Scientist: The target is methyltransferase-like protein 5 from a Euryarchaeota archaeon: MVDLGSGTGRLAIAAALLGADVTGYEIDSEAISISEKYSSQNNLDIKWINAAVEGIDTEFDTVIMNPPFGSQRPGADKIFLEKAMEIATNVWTIHLSETRKFIEKIIEKNNFHVIELYEFEYPLKNSMPFHSKKVSVENAILYHIASLPK

The starting nanobody, numbered sequentially, is: QVQLQESGGGLVQTGGSLRLSCKASGRTSSIAPMAWSRQAPGKQREFVASILWDTGTTYYSGSVKGRFTVSRDNAKETVYLQMNDLKPEDSAVYYCAAYLRSSSFFLRRPDYYWGRGTQVTVSS

Predicted starting complex, target first:
Amino acid sequence: MVDLGSGTGRLAIAAALLGADVTGYEIDSEAISISEKYSSQNNLDIKWINAAVEGIDTEFDTVIMNPPFGSQRPGADKIFLEKAMEIATNVWTIHLSETRKFIEKIIEKNNFHVIELYEFEYPLKNSMPFHSKKVSVENAILYHIASLPK
Amino acid sequence: QVQLQESGGGLVQTGGSLRLSCKASGRTSSIAPMAWSRQAPGKQREFVASILWDTGTTYYSGSVKGRFTVSRDNAKETVYLQMNDLKPEDSAVYYCAAYLRSSSFFLRRPDYYWGRGTQVTVSS
Repeated sequence: MVDLGSGTGRLAIAAALLGADVTGYEIDSEAISISEKYSSQNNLDIKWINAAVEGIDTEFDTVIMNPPFGSQRPGADKIFLEKAMEIATNVWTIHLSETRKFIEKIIEKNNFHVIELYEFEYPLKNSMPFHSKKVSVENAILYHIASLPK
Repeated sequence: QVQLQESGGGLVQTGGSLRLSCKASGRTSSIAPMAWSRQAPGKQREFVASILWDTGTTYYSGSVKGRFTVSRDNAKETVYLQMNDLKPEDSAVYYCAAYLRSSSFFLRRPDYYWGRGTQVTVSS
């Protein structure tokens, strides 16, 4: 199992606590240092790789990911999703609900299909000082997608 | 295990219609989606349509969108493919599939079950 763009390791650590053998790819070396700390604190033997996802040529059974949203990194949804479908036959990924048509078109083009989807509210982190308490939410979709069997 | 039985294939003229059925039996409680695929001679198997079990959400390939409709009857554990405005390029063996959630670890790849297929032949 691989976490693409693992960030500070939240998804990878959760999957490893559930018994998965996990590798995490993250380009930000500072995020990798945080991930290593958290996995050590939980006695988890997770393989952390400081690299971009574009260069991955290793196959995995399953990808899990919460990639950077396209508003933060243009084209990130497509890059991550296409890499995931290249290297695995089973993918769990989170995207904003507003991208649904675009994401589902990419899935179809790559001969994958939706197994399950779950809509949920994603609370935005309030970056304002304590006295500014308005919480806003984004609507997100968790996709479970898989390739056609041969 | 799940067993799938397709029916409704046959010979039809260009512009005609057919309705395929796929009945699921066995351990059907874990079915997530059911799907249709097809394979023409010398070509790779391709996705046609699918339906999510819980929501009824449907997906179609670009080549069939607007002409084909997938539907389900949950009580009969049956999926249908209504094929309208058939073209010679729609000639293929049509396969039904069911995807079952893993019982051991929910993030694992779902189990796939395929029927034997049903032949659709569209004459010019």

All structures and mutational effects here come from computer prediction rather than measurement.

What does L52V do in the binder's CDR2?

Colleague: It is predicted to be deleterious. L52 rests against target V114, whereas valine only grazes the strand from V114 to E116, probably because it is too short.

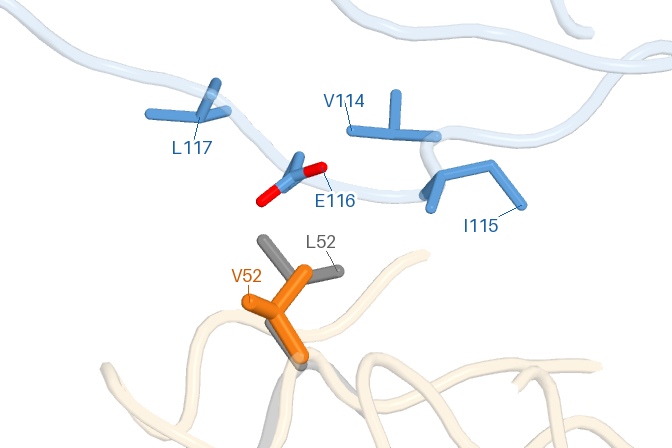
L52V near target V114, I115 and E116, with the old side chain gray, the new one orange and target residues blue. Here and below, any dashes link polar atoms that lie close in one sampled model; the text follows the consensus of the predictions, so the two can differ.

Scientist: And P33S in CDR1 with R108S in CDR3?

Colleague: The calculation favors the pair, making this the best design so far. P33 lay against target I115, while serine hydrogen-bonds to its backbone. R108 hardly reached the target, but S108 makes a backbone hydrogen bond with target N90. Binder F105 also moves from target L18 and A20 to W92 and Y118. Either mutation could account for the gain.

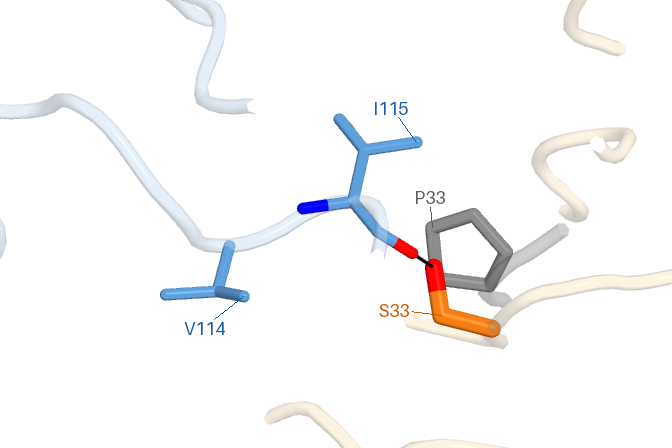
P33S beside target V114 and I115.

Scientist: What if that design takes L52V and S108G?

Colleague: The variant is inferior by the score. Position 52, now against target L117, keeps that contact, and glycine keeps the bond to N90. However, binder S33 loses its hydrogen bond, and S102 and F105 leave target W92. Valine was also disfavored alone, so glycine may not be responsible.

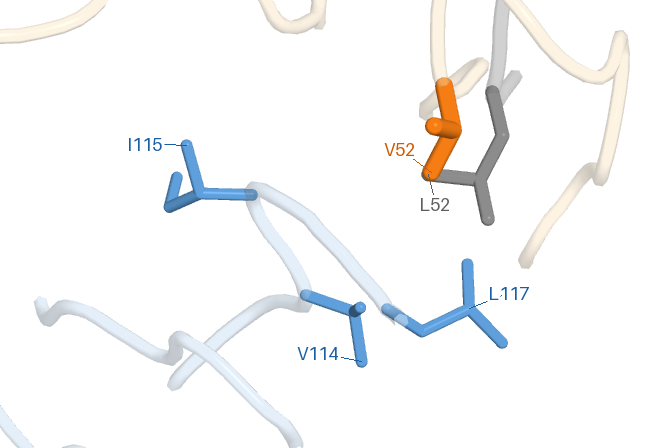
L52V with target V114, I115 and L117.

Scientist: How does Y59D fare in CDR2?

Colleague: It is a far poorer predicted binder. Y59 hydrogen-bonds to E104 on a target helix and lies against both E104 and V114. Aspartate gives up those contacts and sets a negative charge beside the glutamate, which likely repels it.

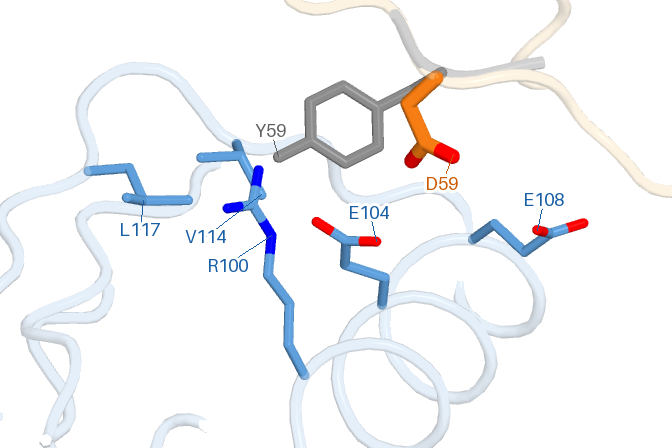
Y59D with target R100, E104 and V114.

Scientist: What about Y112N in CDR3?

Colleague: It is predicted to be neutral, and tyrosine stays. Y112 touches P149 in a target loop, while asparagine finds no lasting partner, so that contact seems dispensable.

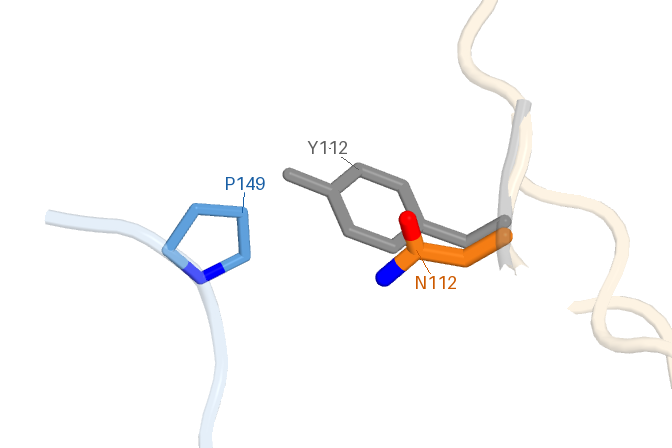
Y112N near target P149.

Scientist: And R101G, in the same loop?

Colleague: The calculation disfavors it. Both residues only brush target E116, so direct contacts explain little. Binder R109 loses its hydrogen bond to the target's D61 backbone, and glycine may loosen the loop.

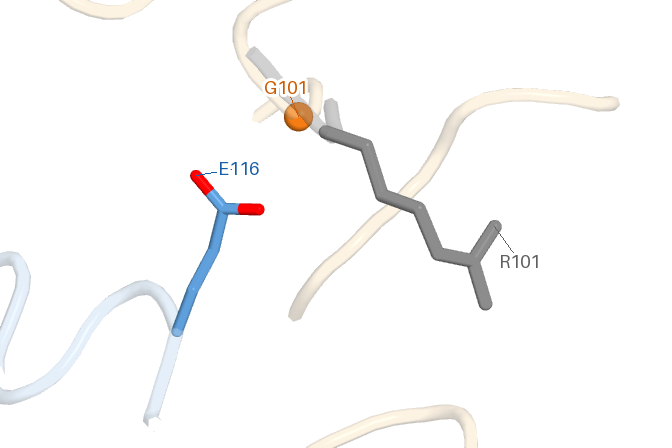
R101G near target E116.

Scientist: Suppose CDR2 takes both L52R and Y59K.

Colleague: That is predicted to be very harmful. The variant has no reliable docking arrangement, so its contacts are unknown. Replacing the residues that cover target L117 and V114 with charged ones plausibly spoils a nonpolar patch, though their effects can't be separated.

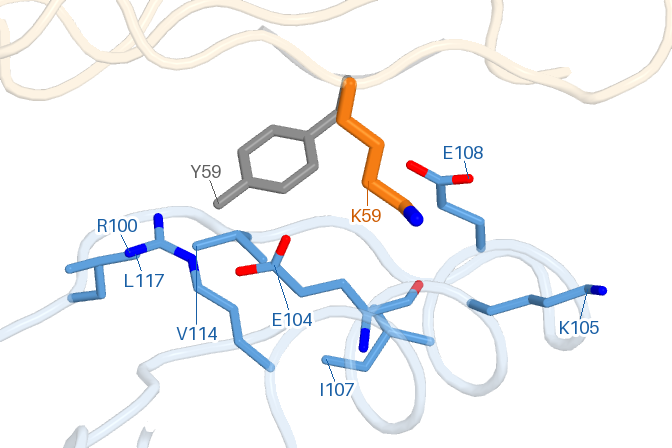
Y59K overlaid on the earlier design's pose, with target R100, E104 and V114.

Scientist: What happens with S104T and F105L in CDR3?

Colleague: The score is essentially unchanged, and neither is kept. Binder S104 scarcely meets target W92, and threonine makes no consistent contact. Leucine nestles against target W92 and Y118 as phenylalanine did, suggesting that this arrangement doesn't require an aromatic ring.

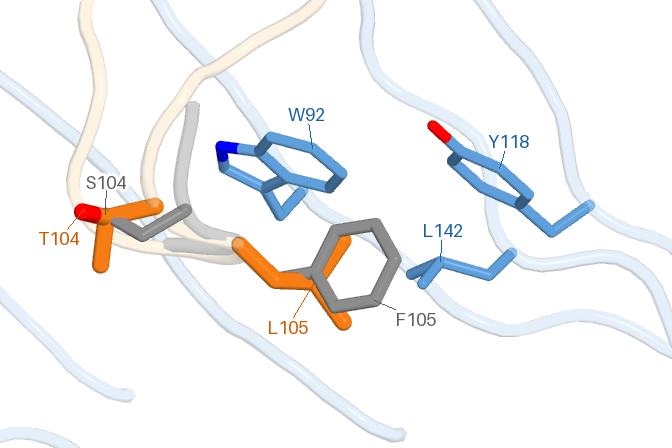
F105L and S104T with target W92, Y118 and L142.

Scientist: And L107Y, further along?

Colleague: It yields a poorer predicted binder. Leucine contacts target L18 and A20, but tyrosine retains only A20. The larger, more polar side chain may fit this hydrophobic spot less well.

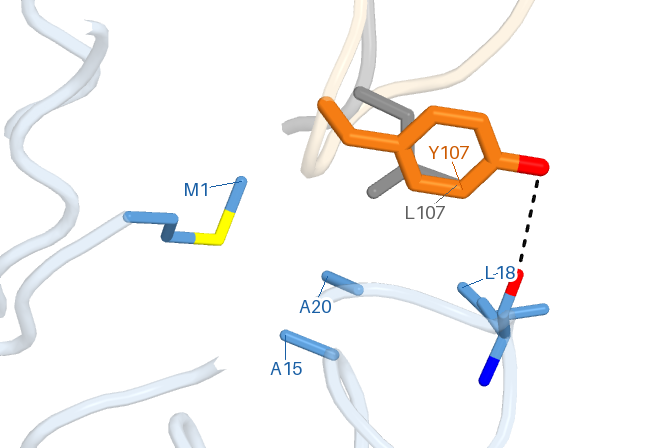
L107Y among target M1, A15, L18 and A20.

Scientist: What does Y59R do?

Colleague: It is predicted to be deleterious. Arginine preserves the packing on target E104 and V114 and forms a salt bridge with E104, but it also approaches the positive target R100. With both charges nearby, uncharged tyrosine seems to suit the site better than either arginine or aspartate.

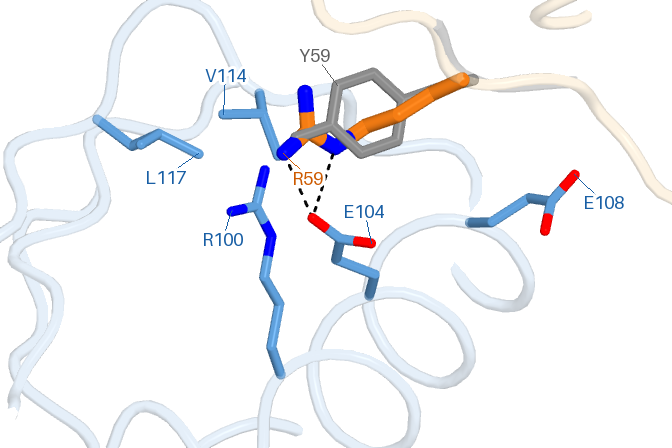
Y59R with target R100, E104 and V114.

Scientist: How about F105P with R109G in CDR3?

Colleague: Together they are predicted to be harmless, but they aren't adopted. Proline holds on to target W92 and loses Y118. Glycine forfeits arginine's hydrogen bonds to target T89 and the D61 backbone. Binder P110 picks up target A146, which may partly compensate.

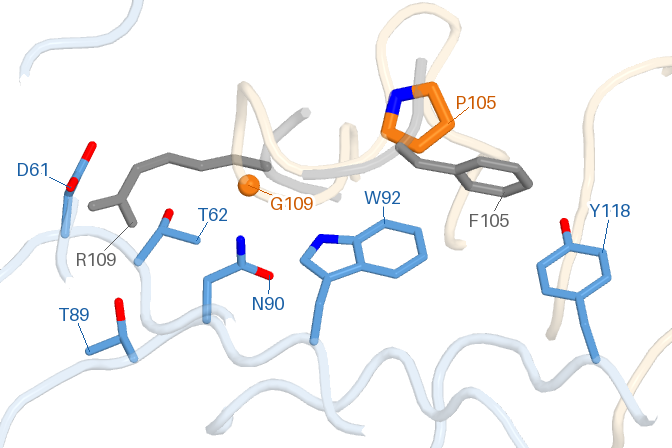
R109G and F105P with target D61, T89, W92 and Y118.

Scientist: And L52Y in CDR2 with S102D in CDR3?

Colleague: The calculation strongly disfavors them, and gives no trustworthy pose. Binder S102 had leaned on target W92 and hydrogen-bonded to E116 and H144. Aspartate could repel E116, or tyrosine could crowd target L117, where leucine fitted. This variant can't distinguish the two.

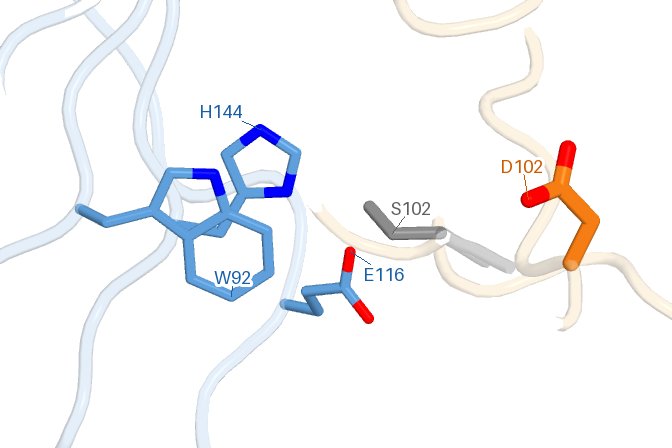
S102D overlaid on the earlier design's pose, with target W92, E116 and H144.

Scientist: What comes of F105W with Y112M?

Colleague: By the score, that variant is inferior. Position 105 loses target W92 and Y118, and position 112 loses P149. Since Y112N shed the P149 contact without cost, the bulky tryptophan is the likelier cause, although it isn't isolated.

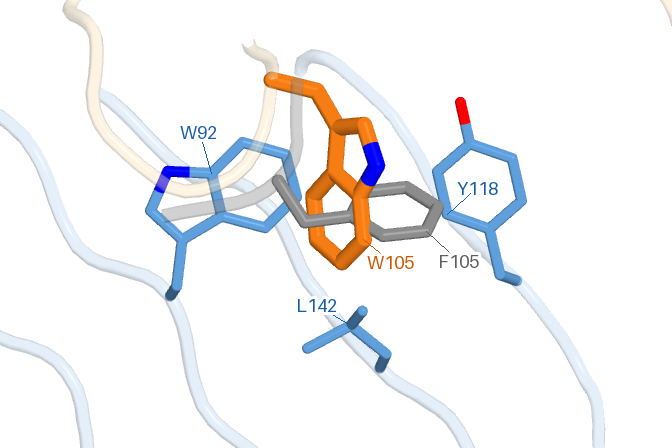
F105W with target W92, Y118 and L142.

Scientist: What about P110S in CDR3?

Colleague: It is predicted to be beneficial, and becomes the best design so far. Proline lay against target H144, whereas serine has no stable contact, so the gain is probably indirect. Removing the rigid ring may let the loop resettle: binder F105 leaves target Y118 for a hydrophobic pocket of M1, A15, I64 and W92. Binder A32 also reaches target E116, while L52 leaves L117.

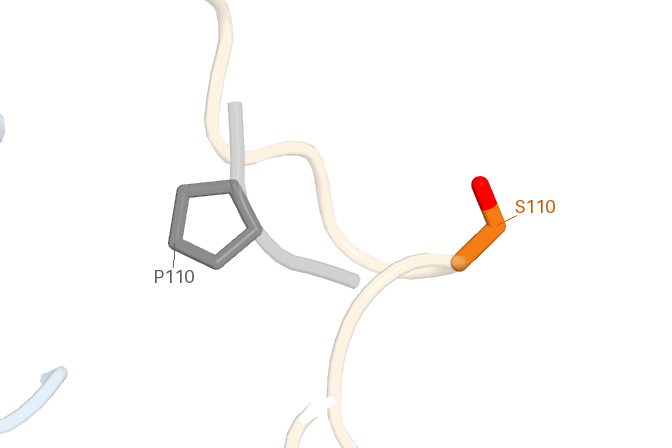
P110S, with the old binder overlaid on the new pose and no target residue close enough to draw.

Scientist: What does F105P do by itself on this design?

Colleague: Here it is predicted to be harmful. F105 occupies that pocket and makes backbone hydrogen bonds with target N90 and W92. Proline, which is small and lacks a backbone NH, keeps only the packing on W92. It was tolerated alongside R109G earlier, perhaps because F105 then had less to lose.

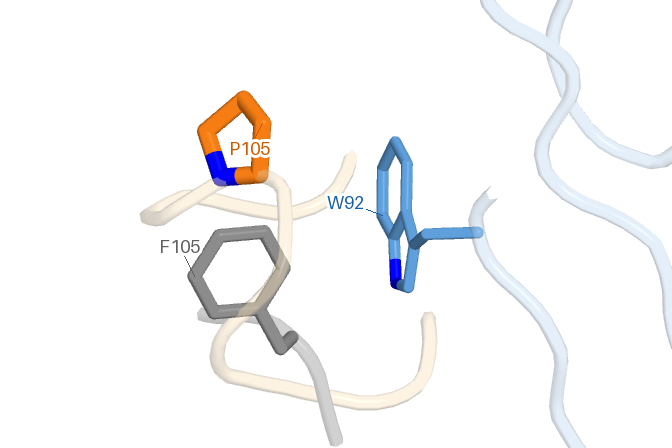
F105P beside target W92, with the old binder overlaid on the new pose.

Scientist: And R109G alone?

Colleague: That makes a poorer predicted binder. R109 now has no persistent target contact, and glycine merely skims target N90. Yet binder F105 loses target M1, and S102 loses a hydrogen bond to E116, so glycine may unsettle this loop arrangement.

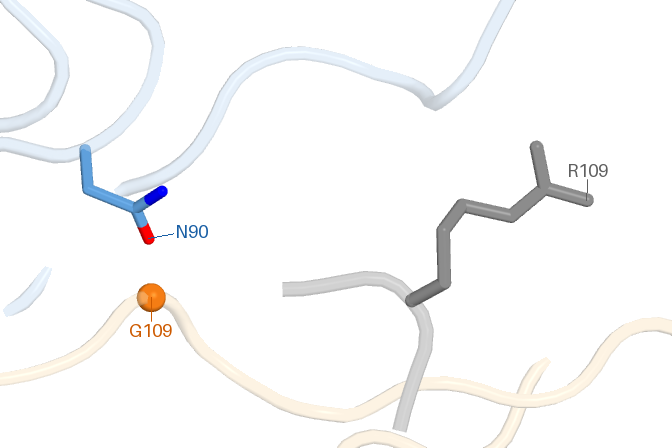
R109G near target N90, with the old binder overlaid on the new pose.

Scientist: How does S104R fare?

Colleague: It is predicted to be neutral, so serine remains. Either side chain only grazes target W92, which may explain the tolerance, although binder S102 loses a hydrogen bond to target E116.

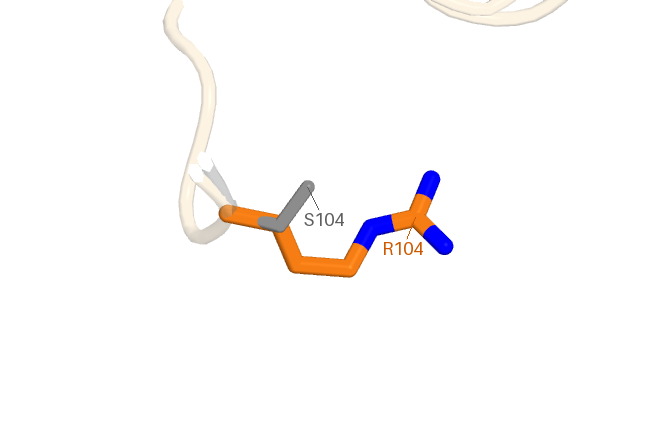
S104R, with no target residue close enough to draw.

Scientist: Which design is best overall?

Colleague: The one carrying P33S, R108S and P110S. It is a far better predicted binder than the start, with a confidently modelled interface: QVQLQESGGGLVQTGGSLRLSCKASGRTSSIASMAWSRQAPGKQREFVASILWDTGTTYYSGSVKGRFTVSRDNAKETVYLQMNDLKPEDSAVYYCAAYLRSSSFFLSRSDYYWGRGTQVTVSS

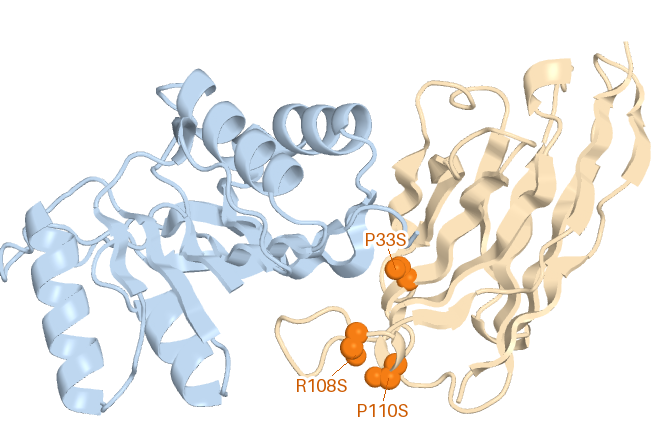
The whole final complex, with the target pale blue, the binder pale orange and side chains that differ from the start as orange spheres.

Scientist: So what does this target want from a binder?

Colleague: The predictions favor phenylalanine at binder position 105, tucked against target M1, A15, I64 and W92, with hydrophobic F106 and L107 alongside. They favor uncharged hydrogen-bonding side chains along the target's H113 to E116 strand: binder Y99 at H113, S33 at the I115 backbone and S102 at E116. Binder Y59 suits target E104 and V114. Serine is preferred to proline at binder 110, apparently for loop shape, and S108 is favored together with S33. Binder positions 104 and 112 look tolerant.

The calculation argues against aspartate or arginine at binder 59, valine at 52, tyrosine at 107 and glycine at 101. Once S110 is present, it also disfavors proline at 105 and glycine at 109. Aspartate at 102 and tryptophan at 105 look risky, though each appears only with another mutation.